The starting design is an antibody Fv that sits against strands and adjoining loops of YbgC, a bacterial acyl-CoA thioester hydrolase. All structures and binding outcomes here are computed predictions, untested by experiment.

Target sequence: MNKNIIKKKIYYHDTDAGGVVYYANYLKYFEEGRTQYFETKGIFTEELLKEGIAFVVAKAEIEYKKPVRYKESIDIITGIEEIRNSSVVFYQEVFKGKNLCCRARIVVVCVNKNMKPIRIPEQIKKLWRALE

Starting design: VH: EVQLVESGGGVVQPGGSLRLSCAVSGFTVSDYYMHWVRQAPGKGLDWVSLIDHDGGDTYYADSVKGRFTISRDSSKNSLYLQMNSLRTEDTALYYCAKERPSTGTSVINAFDIWGQGTMVTVSS VL: DIQMTQSPSSLSASVGDRVTITCRASQSIYYDLNWYQQKPGKAPKLLIYVTSKLQSGVPSRFSGSGSGTDFTLTISSLQPEDFATYYCQQGDLLPFTFGPGTKVDIK

Predicted starting complex, target first:
Amino acid sequence: MNKNIIKKKIYYHDTDAGGVVYYANYLKYFEEGRTQYFETKGIFTEELLKEGIAFVVAKAEIEYKKPVRYKESIDIITGIEEIRNSSVVFYQEVFKGKNLCCRARIVVVCVNKNMKPIRIPEQIKKLWRALE
Amino acid sequence: EVQLVESGGGVVQPGGSLRLSCAVSGFTVSDYYMHWVRQAPGKGLDWVSLIDHDGGDTYYADSVKGRFTISRDSSKNSLYLQMNSLRTEDTALYYCAKERPSTGTSVINAFDIWGQGTMVTVSS
Amino acid sequence: DIQMTQSPSSLSASVGDRVTITCRASQSIYYDLNWYQQKPGKAPKLLIYVTSKLQSGVPSRFSGSGSGTDFTLTISSLQPEDFATYYCQQGDLLPFTFGPGTKVDIK
């Protein structure tokens, strides 16, 4: 299974008054990373929604290692740790160069329009397991 | 043809200094993460240092931090390792290595091109 | 630092044998594991990167598998040119670290 990368520069709106990335904003960067991960495999959130399918976060475990500051550049890294019947465990990280700044394990659940867990469609599992 | 050629090794006493060079051909040295990796005689591989392809940020193994300096010269397409305050445990064959580039969707921290190494012997 | 171990430290095998080498990390490195071959007097050569991806020019008899902390290099049918020392390397966190090596000798 592949890892994906988004490159991002930090601007003032990403930071708190001390010029470091506000801790909750890492969740937004990780969401962008997961969206890109899906899209590189041909899975588009807007098309899934038309079919009554969504992936929603059920759990996020996050470790903050080093601060990231205004005007620094980061890499947001996304990969799949595990594919389950109705959920996927993502492994996500933020690096500044070679320095690990943030590391997360994020569980997303496949749900229908009533927010009830459903089996991940086999075609989606096949796309995630396909070699790059 | 892609090639890395190290030079500047030799025999020095403890506390001495050496400057290693790595002549790069077939690619531009500043386009990639470049590394030094060493191997003591009969031993395994030991990562030493790297330099970032962009702003030239440098990183070092704890065992050499403060004593070794990695640098590059884009006009000569070369990588350098300045080694000061050498110790007997620095005795090794020193390799210059290129990091395999990450793709736009994949991160890879592997060394795809290596030189043949230059030997550094630190003995009293 | 992430400590890497390899098993066995050495083995003897015949041409045509299936050879399996294991590598273990002291903590999860997910799938950031690379394999190198080194012959005496030569530089290491990248065989496999990111657990299972074959480097260009490497024969298909080499394969890799694993995840997390446990990884395997397999040579499906050993050839005379495969007698060498094999190293794993974690590419997850600095400092990047190598296993101690597995020497594959002719029987």

Numbering runs sequentially along each chain; binder residues are marked heavy or light. The target's Lys98 projects from a loop among heavy Tyr33, Leu50, Tyr59, Glu99 and Asn109 and light Leu94. Light Asp32 pairs with target Lys3, while heavy Val107 and light Leu93 cover hydrophobic side chains on the strands.

Under heavy T103E/V107W, predicted affinity moves downward. In CDR-H3, Thr103 only grazes target Ile5, whereas Val107 nestles against Ile5 and Ile77. The variant cannot be placed reliably. Tryptophan may be too bulky here, though the added charge could also be responsible.

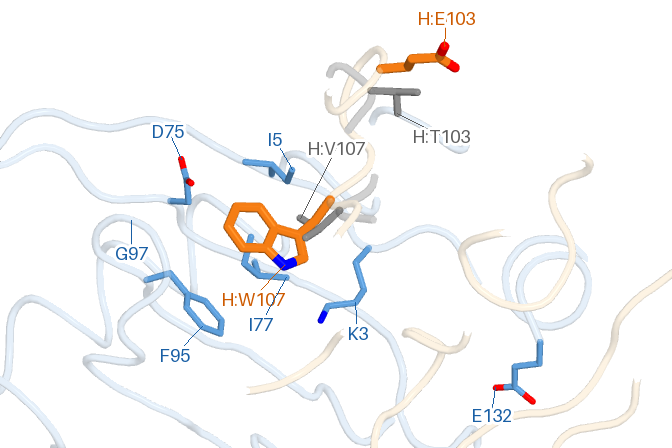
Heavy T103E/V107W near target Ile5 and Ile77, with old side chains gray, new ones orange and target residues blue. Here and below, any dashes link polar atoms that lie close in one sampled model; the text follows the consensus of the predictions, so the two can differ.

With heavy Y59P/S106F, the modelled complex seems far more loosely bound, and its pose is uncertain. Tyr59 in CDR-H2 lies against target Lys98 and Asn99 and hydrogen-bonds to the Lys98 backbone, which proline's side chain cannot do. Phenylalanine may also disturb the backbone hydrogen bond between heavy Ser106 and target Lys3.

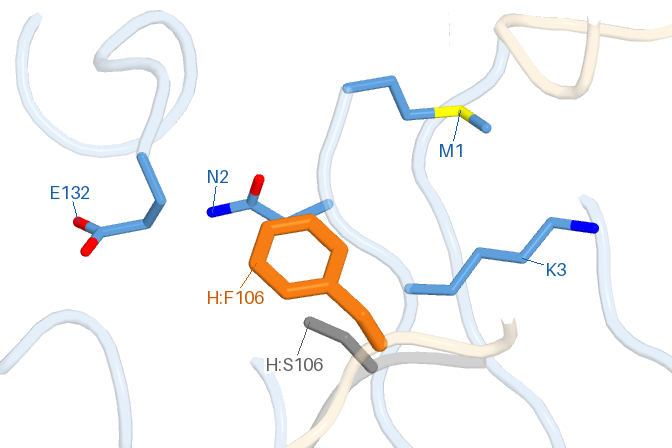
Heavy S106F near target Asn2 and Lys3.

Heavy E99Y/N109Y is a large predicted loss for binding. These CDR-H3 residues give target Lys98 a salt bridge and a hydrogen bond, respectively. No dependable pose emerges, plausibly because two bulky rings crowd the lysine and leave its charge unpaired.

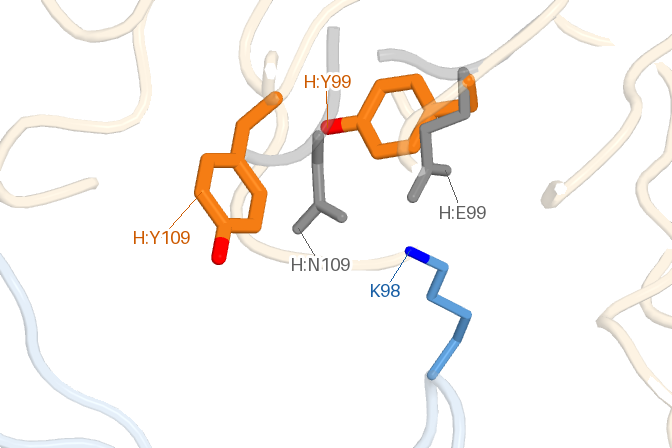
Heavy E99Y/N109Y beside target Lys98, laid onto the earlier pose.

Under heavy T105F with light Y30I, computed affinity falls steeply. Thr105 skims target Lys3, Asn4 and Glu132, while Tyr30 in CDR-L1 rests against Glu81 and Tyr91. With the new pose unresolved, either the added heavy-chain ring or the lost light-chain ring could be at fault.

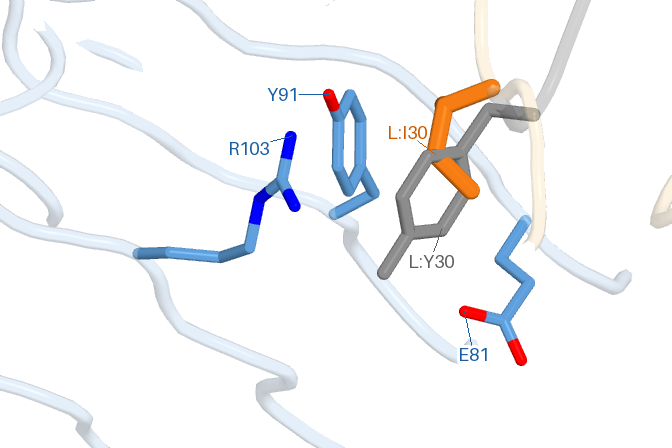
Light Y30I near target Glu81 and Tyr91, laid onto the earlier pose.

With light D32S/L93I, the complex is predicted to be more loosely bound. Serine cannot keep Asp32's salt bridge to target Lys3, and isoleucine branches differently from the leucine fitted against Phe95 and Leu100. Either could matter, and the variant's placement is unclear.

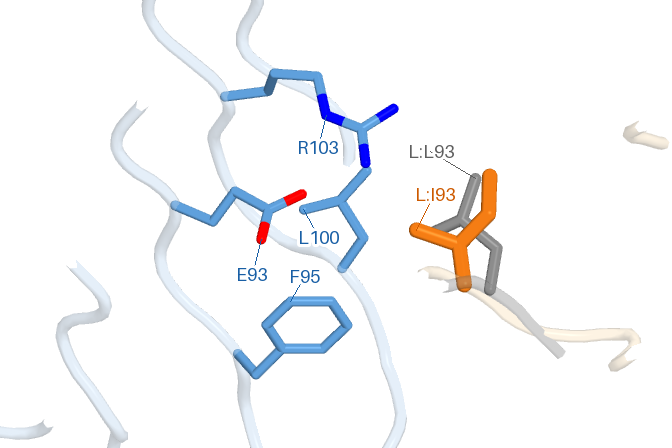
Light L93I beside target Phe95 and Leu100.

Light D92H is a predicted gain for binding. Asp92 in CDR-L3 forms a salt bridge with target Arg103 but lies close to the negative Glu93. Histidine gives up the bridge and instead leans against and hydrogen-bonds to target Tyr91, probably relieving repulsion too. Heavy Thr105 gains a backbone hydrogen bond with Lys3, and light Tyr30 reaches Lys3 and Gly79. The edit is carried forward.

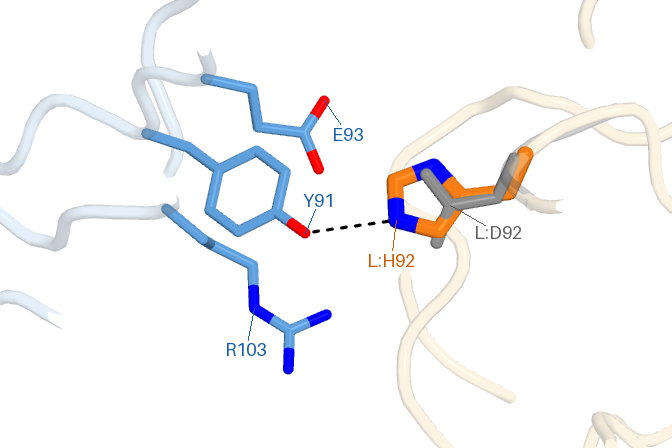
Light D92H among target Tyr91, Glu93 and Arg103.

Under heavy Y59W with light Y31G, predicted affinity moves upward. Tryptophan trades the hydrogen bond to the target's Lys98 backbone for one to Asn99, and its broad ring covers both residues. Glycine gives up faint contacts with target Met1 and Ile80. Heavy Thr105 loses its backbone bond, and light Tyr30 its hold on Gly79 and Ile80. Tryptophan is a plausible source of the gain, but neither edit is tested alone. Both join the best design so far.

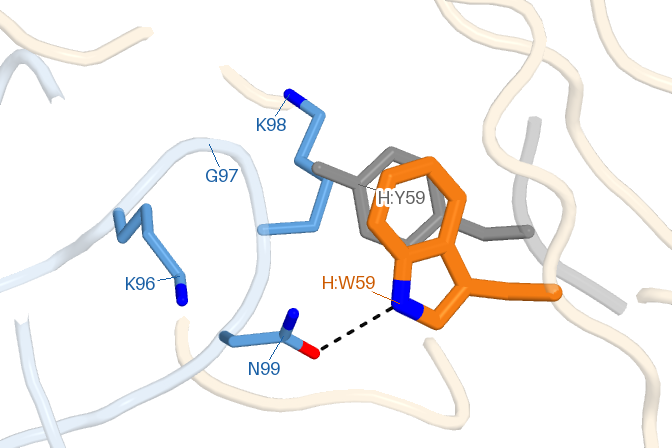
Heavy Y59W beside target Lys98 and Asn99.

With heavy S106E and light D32S, the modelled complex seems more loosely bound. Glutamate, like the serine before it, makes only glancing contact. Light Ser32 reduces the salt bridge with target Lys3 to a hydrogen bond, suggesting that this lysine prefers a charged partner.

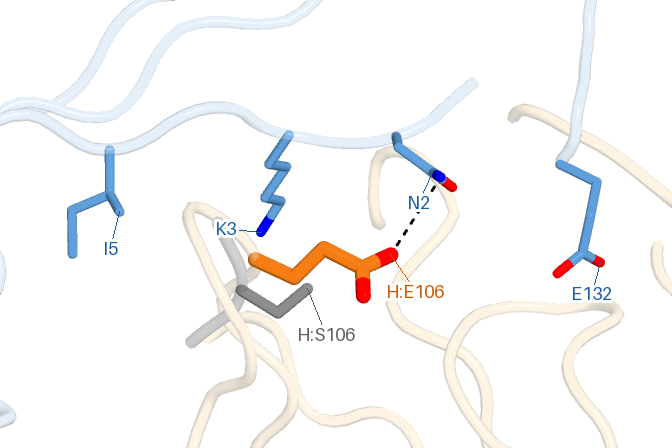
Heavy S106E near target Lys3 and Ile5.

Light K53M is roughly binding-neutral in the prediction and is not kept. Lys53 in CDR-L2 just brushes target Glu132, and methionine makes no lasting contact, so little seems to be at stake.

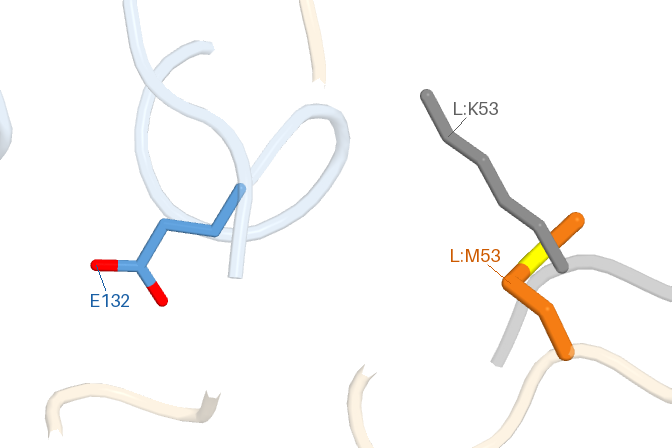
Light K53M near target Glu132.

Under light H92D, computed affinity drops sharply. In the best design so far, His92 hydrogen-bonds to target Glu93. Restoring aspartate puts like charges together again, and a new salt bridge to Lys3 apparently cannot compensate.

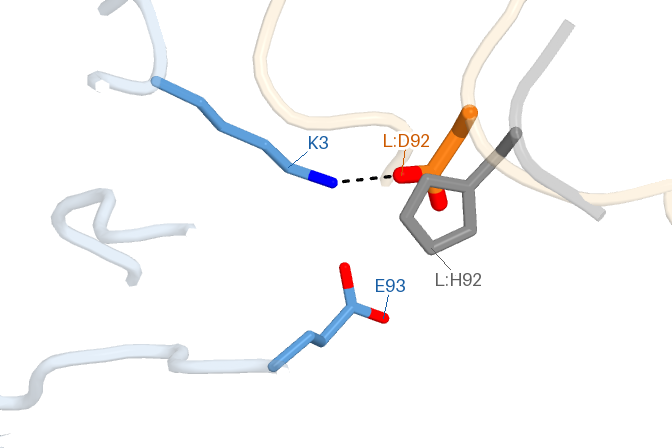
Light H92D with target Lys3 and Glu93.

With light D32K/L94F, the complex is predicted to be much more loosely bound and has no trustworthy pose. Lysine puts a positive charge where aspartate paired with target Lys3, while phenylalanine enlarges a side chain adjoining Lys98. Repulsion and crowding are both plausible.

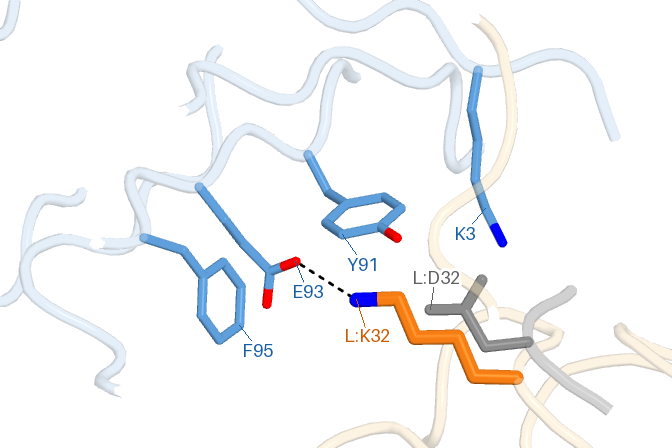
Light D32K near target Lys3 and Glu93.

Light K53I is about neutral for predicted binding and is set aside. Like methionine, isoleucine loses the fleeting touch on target Glu132, again suggesting a peripheral position.

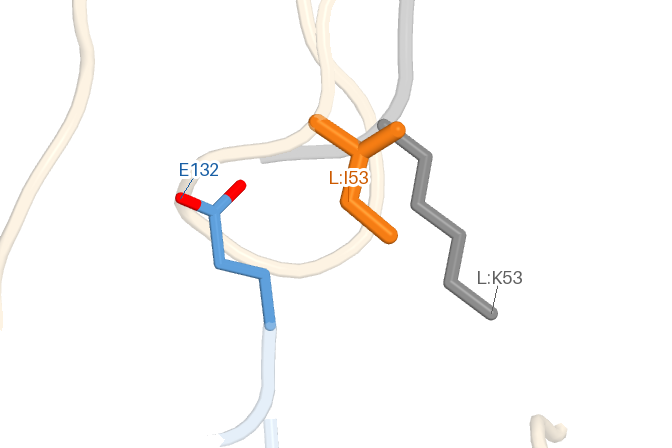
Light K53I near target Glu132.

Under heavy T105I with light K53R, modelled affinity declines. Isoleucine skims the target's N-terminal segment much as threonine does, and arginine's faint contact is with Asn2 rather than Glu132. These small shifts do not explain the loss.

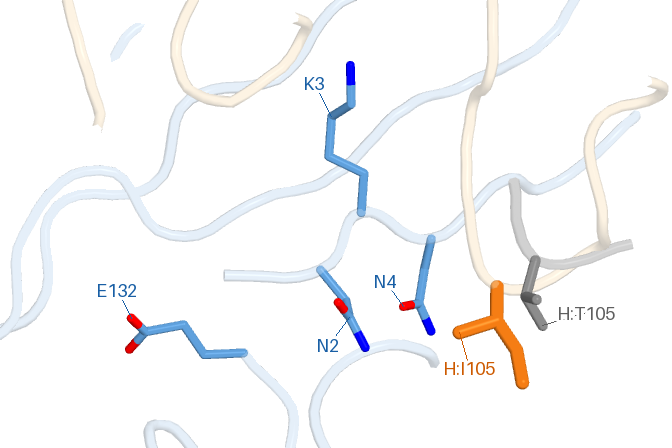
Heavy T105I near target Asn2, Lys3 and Asn4.

With light Y30H/H92R, the modelled complex seems about as tightly bound, and the pair is not kept. His30 stays against target Tyr91 but loses tyrosine's hydrogen bond and contact with Glu81. Arg92 forms a salt bridge with Glu93 yet approaches the positive Arg103. Heavy Gly104 gains a backbone hydrogen bond with target Ile5. These effects may cancel.

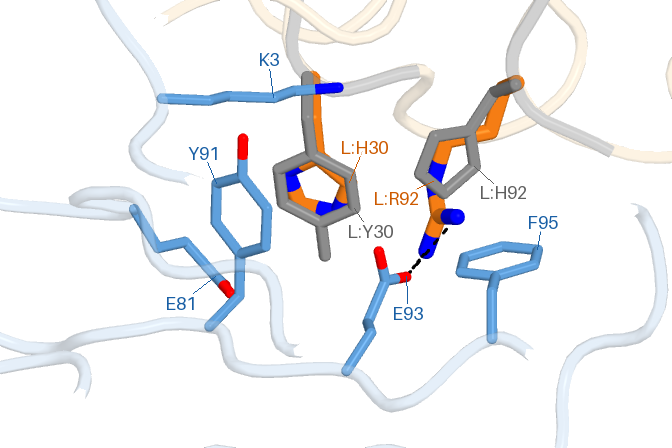
Light Y30H/H92R near target Glu81, Tyr91 and Glu93.

Light D32H/L94R is a large loss for predicted binding. Histidine removes the negative partner of target Lys3, and arginine replaces the leucine beside Lys98 with a like charge. Both lysines may be worse served, although no reliable pose confirms this.

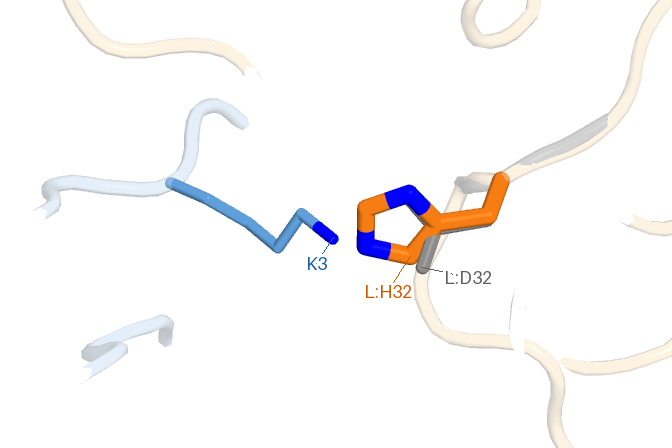
Light D32H beside target Lys3, laid onto the earlier pose.

Under heavy G104T with light Y30H, predicted affinity rises, and both edits are kept. Where Gly104 only grazes target Ile5, Thr104 makes a backbone hydrogen bond to it, and heavy Thr105 regains its backbone bond with Lys3. Light His30 again keeps Tyr91 and releases Glu81. Threonine may steady CDR-H3, but glycine also forms the Ile5 bond in the Y30H/H92R round, so the credit cannot be assigned.

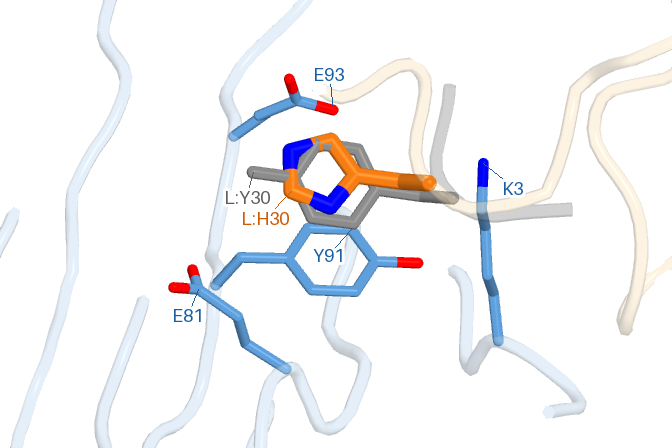
Light Y30H near target Glu81 and Tyr91.

The best design overall carries heavy Y59W/G104T and light Y30H/Y31G/D92H. It is predicted to bind far better than the start, with moderate confidence in the modelled interface.

Final design: VH: EVQLVESGGGVVQPGGSLRLSCAVSGFTVSDYYMHWVRQAPGKGLDWVSLIDHDGGDTWYADSVKGRFTISRDSSKNSLYLQMNSLRTEDTALYYCAKERPSTTTSVINAFDIWGQGTMVTVSS VL: DIQMTQSPSSLSASVGDRVTITCRASQSIHGDLNWYQQKPGKAPKLLIYVTSKLQSGVPSRFSGSGSGTDFTLTISSLQPEDFATYYCQQGHLLPFTFGPGTKVDIK

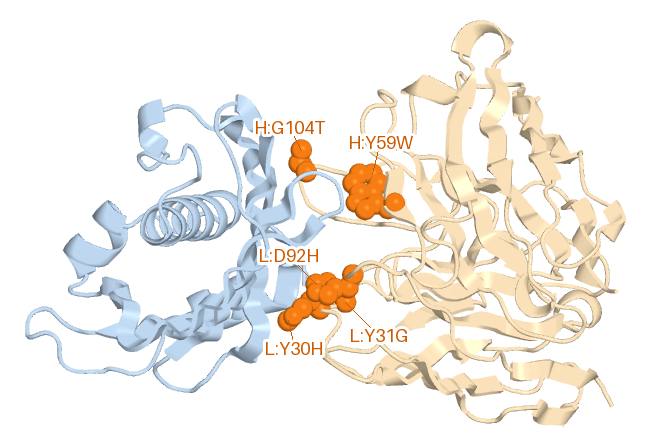
The final complex, with the target pale blue, the binder pale orange and side chains that differ from the start as orange spheres.

The predictions favor a binder that accommodates both target lysines. Lys98 takes an acid at heavy 99 and a small hydrogen-bonding partner at heavy 109, enclosed by heavy Tyr33, heavy Leu50, light Leu94 and an aromatic ring at heavy 59, where tryptophan also bonds to Asn99. Lys3 appears to want aspartate at light 32: every variant replacing it fares worse, though always alongside another edit.

On the strands, the favored design keeps heavy Val107 against Ile5 and Ile77, light Leu93 against Phe95 and Leu100, and a ring at light 30 against Tyr91. Heavy threonines 104 and 105 bond through their backbones to Ile5 and Lys3. The clearest preference is at light 92, near the opposite charges of Glu93 and Arg103, where histidine offers a hydrogen bond without a fixed charge. Light 53 appears to offer little. The predictions argue against an acid at light 92 and, less directly, against positive charge facing either lysine or large aromatic replacements in CDR-H3.